# Mutating a minibinder against ubiquitin-fold modifier-conjugating enzyme 1

The target is ubiquitin-fold modifier-conjugating enzyme 1.

Target sequence: MDDATKSSLKAIPLCKTKASPRDGDLWIERLKEEYEAIIAAVQNNKDCDRDWFQLESNERGTKWFGKCWYFHNMVKYEFDVEFDIPITYPVTAPEIALPELDGKTAKMYRGGKICLSEHFKPLWARNTPKFGIAHAFALGLGPWMAVEIPDLIEKGLIQPKA

Starting binder sequence: RLRLEDLGITATLRRRRVGDDYTIRFEFARDGRLEFIEVRFERGRVIVSVDVADREALMILFRLAIDEAFQ

Here is the predicted structure of the unmutated complex.
């Protein structure tokens, strides 16, 4: 885990409540924790001049959507990001998708779901229920983009958006 | 533990309802700036907007806003 990832991770509050969307009031408590962590992460990113993702959810907090950005040689690349909360959350991490990139890299499953490193699942499991959506972004999506997006740019497979 | 009063902050709560759209907003003035936290329920989405410089103030206000929004 590199220094930028460790620094980002330190800025994100840990969750406490082990709950999935079917757990009633406990899910509401977990959802509040998720939003708190996401806001802290986004604010920290802005403070570091690296505002690289923003998220919103449906009312139940079971479907999430947003944007993520990657800056390469002063050029900003933008991608839609989406994921659902799995039934076994938080034991199972969300499967983050970048649908616009579907089929463009081997590090991706059908539908644009990113293929994370073999280290991610053990790390997630070891920290359940403390890790949440913001941690999945900092530990999963962020490092994935740092490896895959430069390669896609060099191959001419993606273009910047305005 | 820490409360807004402990940080010297007096926040105004604003609520707005237009049809199914709903907004909870806490705002306060500090050092000549208007700072805020807002939770919007809009077209089936939950959107959170923040502009609070002090991290402890942010966390307190956010908890208040989210508690109001998800009652």
């Amino acid at each position: 885990m590199d220094d930028a990832t460790k620094s980002s991770l330190k800025a994100i509050p840990l969750c406490k409540t082990k709950a999935s969307p079917r757990d009633g009031d406990l899910w509401i408590e977990r959802l509040k924790e998720e939003y708190e962590a996401i806001i802290a992460a986004v604010q920290n990113n802005k403070d570091c001049d690296r505002d690289w993702f923003q998220l919103e959810s449906n009312e139940r907090g079971t479907k999430w959507f947003g944007k993520c950005w990657y800056f390469h040689n002063m050029v900003k690349y933008e991608f839609d990001v989406e994921f659902d909360i799995p039934i076994t959350y938080p034991v199972t991490a969300p499967e983050i998708a970048l649908p616009e990139l579907d089929g463009k890299t081997a590090k991706m499953y059908r539908g644009g779901k990113i293929c994370l490193s073999e280290h991610f699942k053990p790390l997630w499991a070891r920290n359940t229920p403390k890790f949440g959506i913001a941690h999945a972004f900092a530990l999963g999506l962020g490092p994935w983009m740092a490896v895959e997006i430069p390669d896609l740019i060099e191959k001419g497979l993606i273009q910047p958006k305005a | 533990r820490l409360r807004l009063e402990d940080l010297g902050i007096t926040a105004t709560l604003r609520r707005r309802r237009v049809g199914d759209d709903y907004t909870i907003r806490f705002e306060f003035a500090r050092d000549g700036r208007l700072e805020f936290i807002e939770v919007r329920f809009e077209r089936g989405r939950v959107i959170v907007s923040v502009d609070v410089a002090d991290r402890e103030a942010l966390m307190i206000l956010f908890r208040l806003a989210i508690d109001e929004a998800f009652q």

All structures here are predicted, and each effect on binding is computed from the modelled interface rather than measured.

## R55G

In the starting binder, R55 sits on the second helix and forms a salt bridge with target D47. Predicted binding with R55G worsens sharply.

The mutant cannot be placed reliably on the target. Glycine removes the side chain and makes the backbone more flexible, so either lost polar contact or a less stable helix could be responsible.

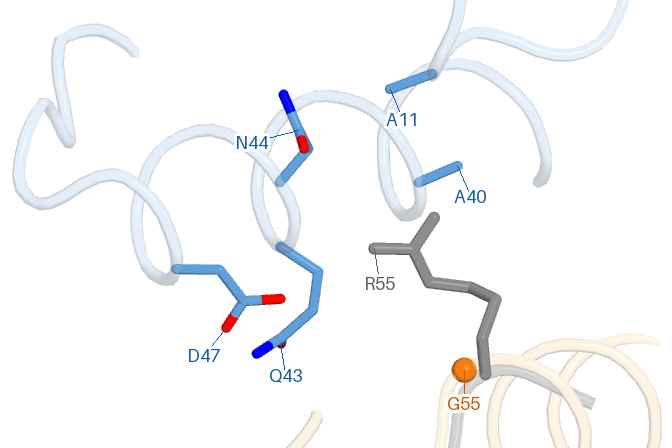
R55G beside target A40, Q43 and D47, with the old side chain in gray, the new residue in orange and target residues in blue. Dashes in these pictures mark polar contacts in a single prediction; the text goes by what most predictions agree on, which may be fewer bonds.

## R55M

The binder is changed by R55M, which replaces the arginine paired with target D47 by a long, uncharged side chain. What follows for predicted binding is severe impairment.

Again no dependable binding arrangement emerges. Methionine suits helices, so flexibility alone is unlikely to explain both results. This position may prefer a polar side chain.

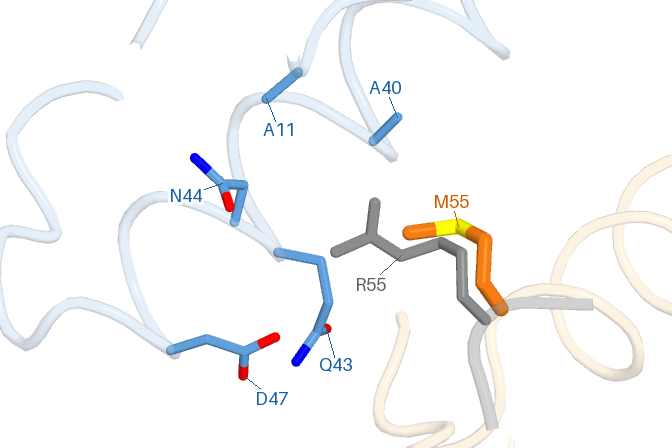
R55M near target A40, Q43, N44 and D47.

## R45K and F70I

Binder R45, on the fourth strand, pairs with target E56 and lies against F65, while binder F70, near the end of the second helix, touches target L31. If the binder is given R45K and F70I, it is predicted to bind much worse.

The model leaves the mutant's position uncertain. Lysine keeps the charge but lacks arginine's flat guanidinium group, and isoleucine has less reach than phenylalanine. Their effects cannot be separated here.

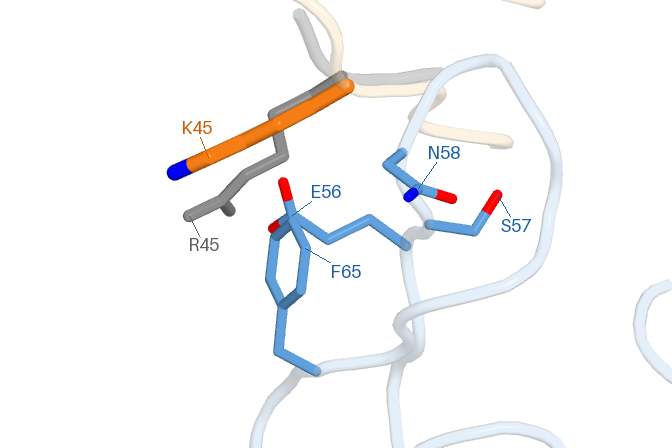
R45K with target E56, S57, N58 and F65.

## L58I and I66V

On the binder's second helix, L58 meets target I39 and Q43, and I66 meets target K32 and Y35. Computed binding with L58I and I66V worsens greatly.

No trustworthy complex is available to inspect. Both mutations look conservative, but one moves a branch toward the backbone and the other shortens a side chain, which together may loosen the fit between the helices.

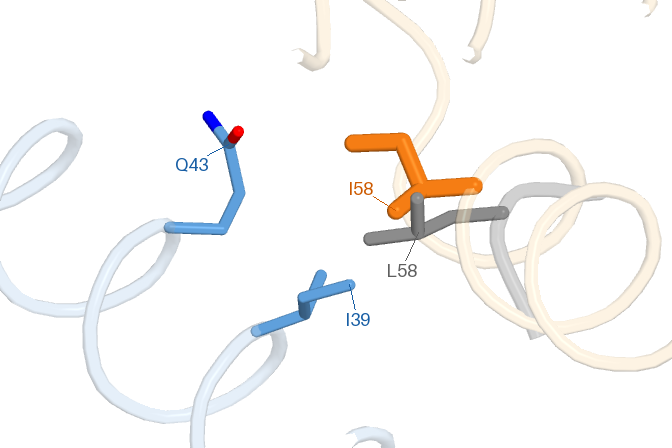
L58I beside target I39 and Q43.

## F70Y

The binder is changed by F70Y, which adds a hydroxyl to the ring resting against target L31. What follows for predicted binding is a large enhancement, and this mutant becomes the parent sequence, the one on which further mutations are made.

Y70 keeps the contact with target L31, reaches I28 and hydrogen-bonds to the backbone of E59. Tyrosine plausibly suits a site where hydrophobic side chains lie beside an accessible loop backbone, although the hydrogen bond need not be the source of the gain.

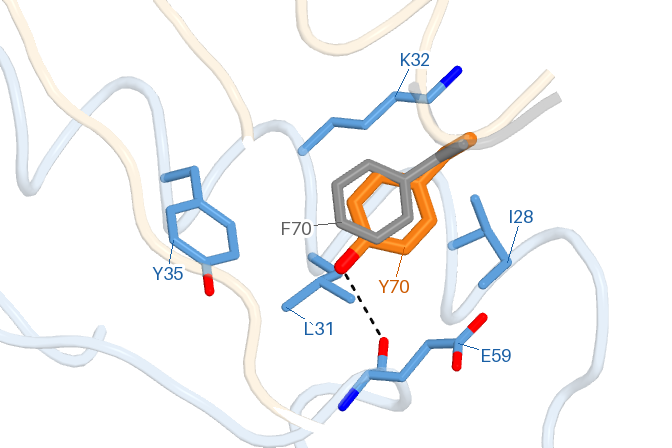
F70Y among target I28, L31, K32, Y35 and E59.

## I47Y and D67E

Binder I47, on the fourth strand, contacts target E56, and binder D67, on the second helix, makes a salt bridge with target K32. Given I47Y and D67E, the binder is expected to bind far worse.

Its placement becomes unreliable. Tyrosine may crowd the strand, or the longer glutamate may misalign the salt bridge, since preserving a charge does not preserve its position.

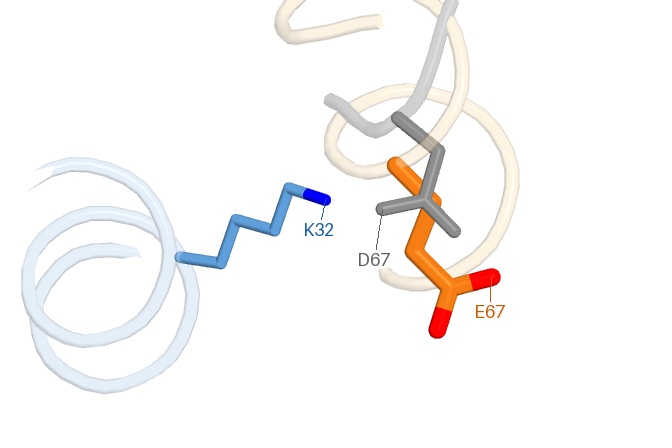
D67E next to target K32.

## F62L

Binder F62 projects from the second helix onto target Y35, E36 and I39. Predicted binding with F62L holds about steady, and the mutation is not carried forward.

L62 still meets target E36 and I39 but leaves Y35. Nearby, binder V50 gains contact with target Q43, while binder L58 loses target I39. A smaller hydrophobic side chain apparently suffices here.

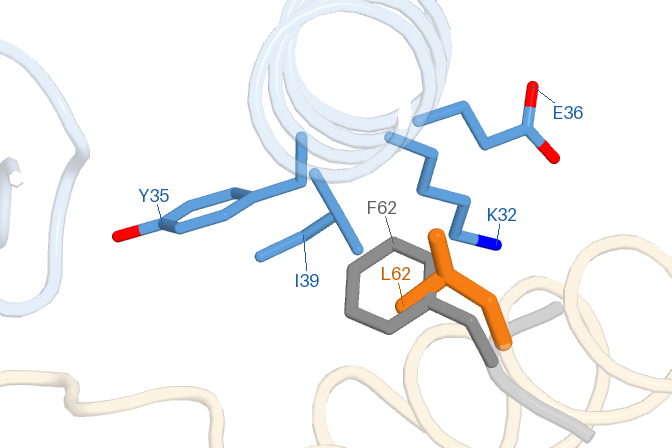
F62L facing target K32, Y35, E36 and I39.

## R55Y

In the parent sequence, R55 lies along target Q43 as well as pairing with D47. The binder is changed by R55Y, and what follows for modelled binding is a large impairment.

Y55 loses those contacts and only grazes target A11, P13 and A40. A rigid ring probably follows this polar surface less well than a flexible polar side chain does.

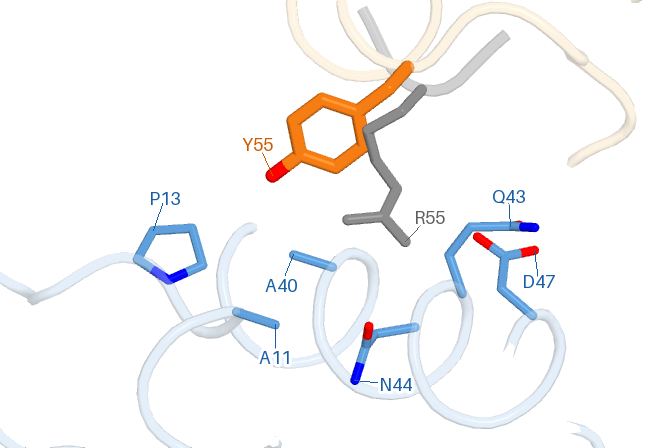
R55Y with target A11, P13, A40, Q43 and D47.

## Y22R

Binder Y22, on the second strand, has no consistent contact with the target. If the binder is given Y22R, it is predicted to bind better, and the mutation joins F70Y in the parent sequence.

R22 forms a salt bridge with E59 in a target loop. The charges are complementary, but the mutation also removes a tyrosine, and this comparison cannot say which change matters.

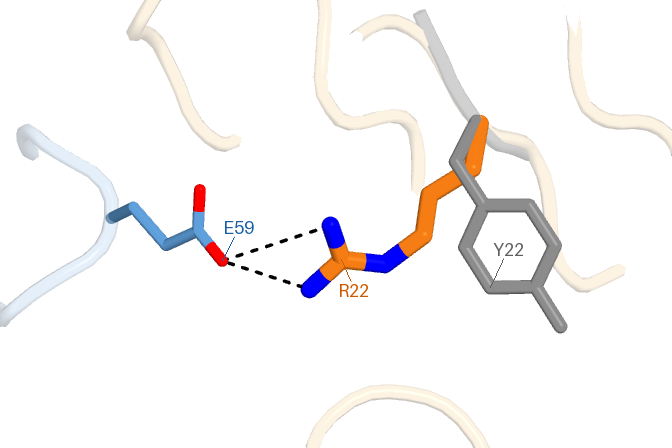
Y22R beside target E59.

## F41Y and V48R

Binder F41, on the third strand, touches target E59, and binder V48, on the fourth, nestles against target Y35 and I39. Predicted binding with F41Y and V48R worsens drastically.

The mutant has no well-defined position on the target. A long, charged arginine in a hydrophobic patch is the likelier problem, because burying a charge is costly, but F41Y may contribute.

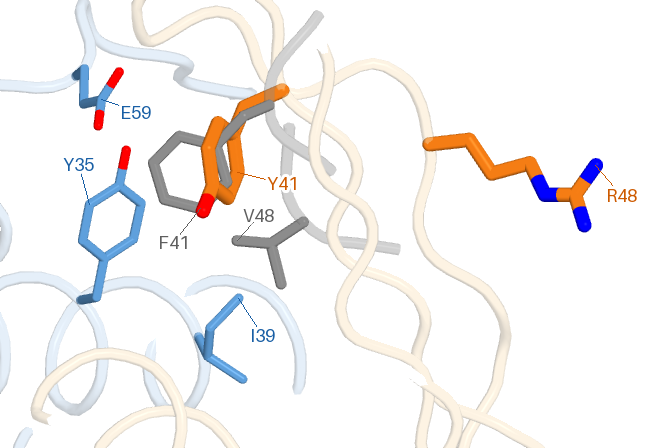
V48R and F41Y, with the mutant laid onto the earlier design's pose, near target Y35, I39 and E59.

## F62L and I66L

In the parent sequence, F62 contacts target Y35, E36 and I39, while I66, a helical turn away, now contacts only target K32. The binder is changed by F62L and I66L. What follows for predicted binding is enhancement, and both mutations are carried forward.

L62 gives up target Y35, while L66 reaches it and retains K32. Binder V50 gains target Q43, and binder V46 loses target Y35. Because F62L alone is neutral in an earlier parent sequence, the benefit probably comes from L66 or from how the leucines fit together.

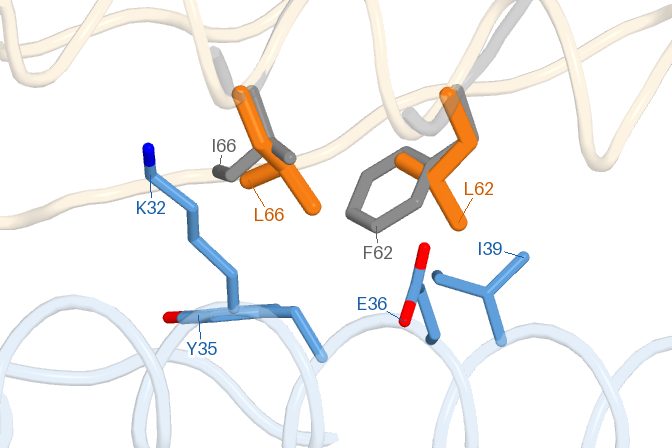
F62L and I66L against target K32, Y35, E36 and I39.

## M59L and L62F

On the binder's second helix, M59 touches target E36 and A40, and L62 touches target E36 and I39. Given M59L and L62F, the binder is expected to bind worse.

L59 only brushes the target, while F62 regains target Y35. Binder G44 and R63 gain contacts, but I47, V48 and V50 lose theirs with target E56, I39 and Q43, respectively. A shorter residue at 59 and a bulkier one at 62 may together disturb the neighbouring strand's packing.

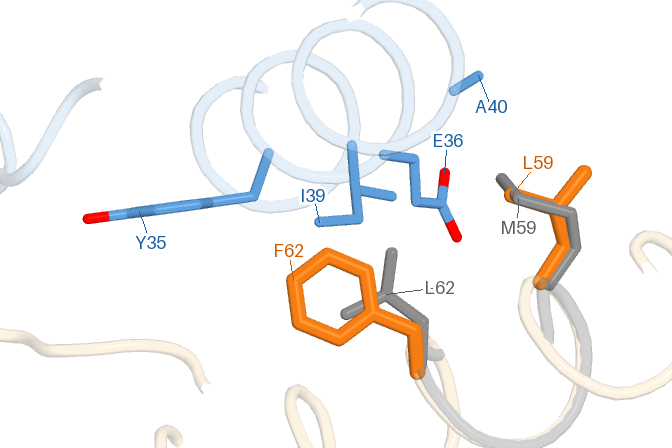
L62F and M59L near target Y35, E36, I39 and A40.

## Y70I

Binder Y70 contacts target I28 and L31 and hydrogen-bonds to the E59 backbone. Computed binding with Y70I holds roughly level, and the parent sequence keeps tyrosine.

I70 lies against target I28 and K32, and its backbone hydrogen-bonds to K32, while binder L58 loses target I39. The new contacts may offset the losses. The tyrosine hydroxyl thus appears dispensable in this background.

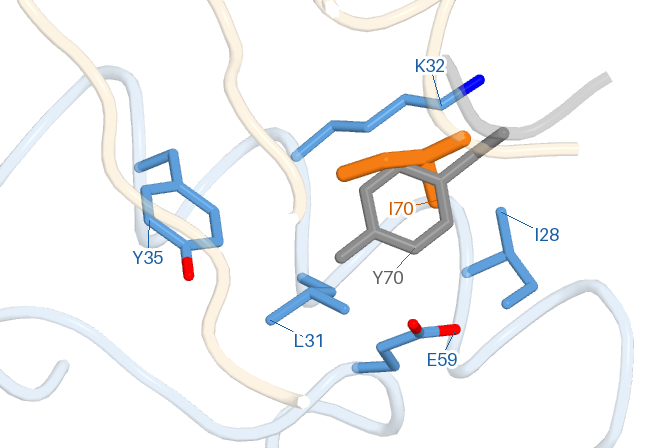
Y70I among target I28, L31, K32, Y35 and E59.

## R45E and L58I

Binder R45 pairs with target E56 and rests on F65, and binder L58 touches target I39 and Q43. The binder is changed by R45E and L58I. What follows for predicted binding is essentially no net effect, and neither mutation is kept.

E45 retains target F65 but puts a negative charge near E56, and I58 keeps only target Q43. A new backbone hydrogen bond between binder G44 and target E59 may compensate. The original salt bridge may also be worth little, as is common where water screens the charges.

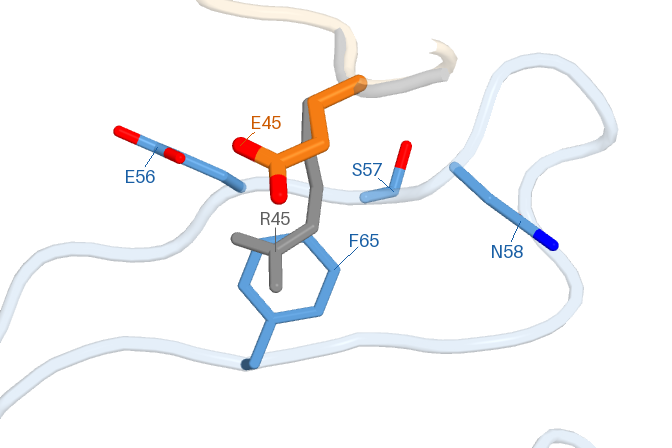
R45E with target E56, S57, N58 and F65.

## V48G and L66Q

Binder V48 sits against target Y35 and I39, and binder L66 against target K32 and Y35. If the binder is given V48G and L66Q, it is predicted to bind much worse.

The mutant docks differently. G48 makes no lasting contact, and Q66 moves to target V42 and Q54, with hydrogen bonds to Q54 and the L55 backbone. Stripping hydrophobic side chains from around target Y35 probably removes an anchor for the original arrangement.

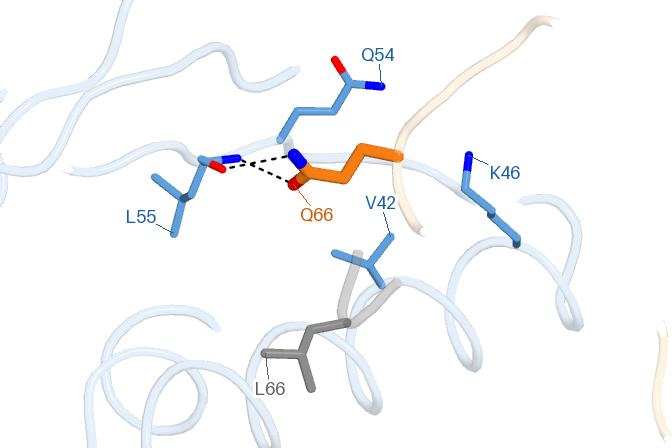
L66Q, with the old binder laid onto the new pose, near target V42, K46, Q54 and L55.

## R55Q

Binder R55 still contacts target Q43 and pairs with D47. Predicted binding with R55Q holds about even, and arginine stays in the parent sequence.

Q55 merely skims target A40, so the contacts do not explain this tolerance. Glutamine is polar, flexible and comfortable in a helix, which may be enough. Alternatively, this parent sequence may depend less on position 55 than the earlier ones do.

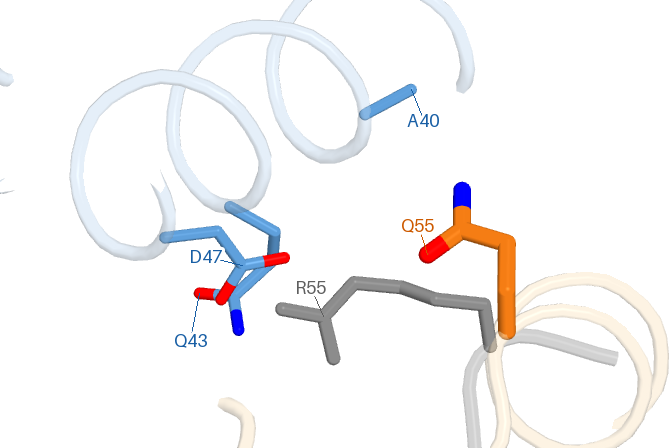
R55Q beside target A40, Q43 and D47.

## L58F and L66Q

Binder L58 meets target I39 and Q43, and binder L66 meets target K32 and Y35. The binder is changed by L58F and L66Q, and what follows for modelled binding is impairment.

F58 trades target I39 for A40, while Q66 hydrogen-bonds to the backbone of target K32 but leaves Y35. Among other shifts, binder R55 loses its salt bridge and binder M59 loses target A40. Hydrogen bonds gained here and elsewhere seem not to repay the lost packing, though neither mutation is tested alone.

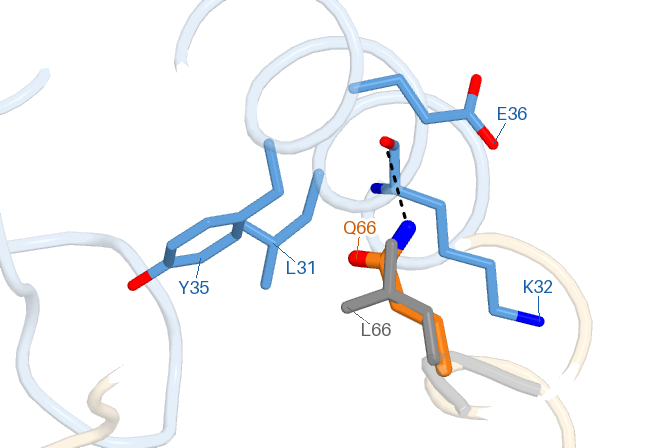
L66Q near target L31, K32, Y35 and E36.

## R22L

Binder R22 forms a salt bridge with target E59. Given R22L, the binder is expected to bind much as before, and the parent sequence is unchanged.

L22 has no persistent target contact, while binder V46 regains target Y35. That packing may compensate, or the earlier benefit of Y22R may owe more to removing tyrosine than to adding a charge.

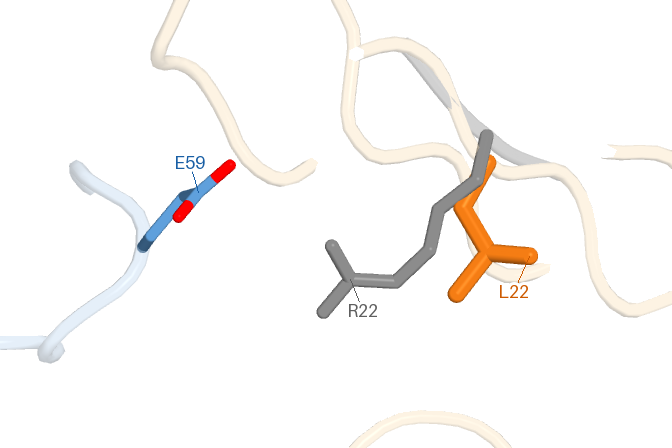
R22L beside target E59.

## What the target wants from a binder

The best design overall carries Y22R, F62L, I66L and F70Y. Its interface is modelled with confidence, and it is predicted to bind far better than the starting binder.

Final binder sequence: RLRLEDLGITATLRRRRVGDDRTIRFEFARDGRLEFIEVRFERGRVIVSVDVADREALMILLRLALDEAYQ

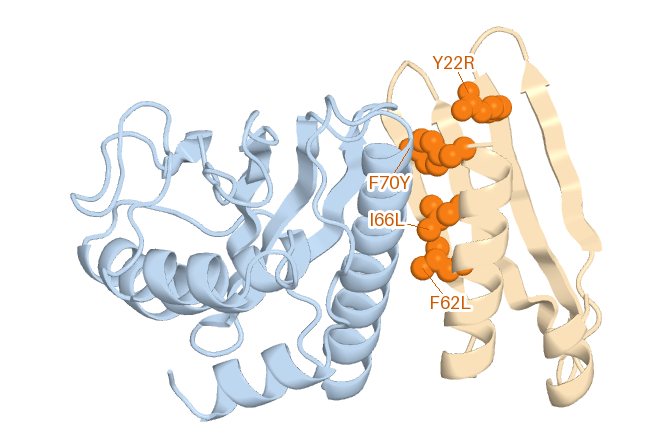
The whole final complex, with the target in pale blue, the binder in pale orange and side chains that differ from the start as orange spheres.

The predictions favor hydrophobic side chains of moderate size against the target helix around Y35 and I39. Binder V48 and V50 supply them from the fourth strand, and L58, M59, L62 and L66 from the second helix. At binder position 70, near target I28 and L31, tyrosine is strongly favored over phenylalanine, though isoleucine does about as well as tyrosine in the final background. Alongside this patch, binder V46 makes a backbone hydrogen bond with target S57, and binder F41 and I47 rest against target E59 and E56.

Around this core, the favored design matches charges: binder R22, R45, R55 and D67 pair with target E59, E56, D47 and K32, respectively, and binder R63 with target E29 and E36. The bridges from 22, 45 and 55 each appear replaceable in the final design, although position 55 seems best kept polar and flexible.

The predictions argue against glycine, methionine or tyrosine at binder position 55 and against tyrosine at 22. Less certainly, because the evidence comes from paired mutations, they also disfavor arginine or glycine at 48, glutamine or valine at 66, and I47Y combined with D67E. Above all, they favor keeping target Y35 and I39 snugly covered by hydrophobic side chains.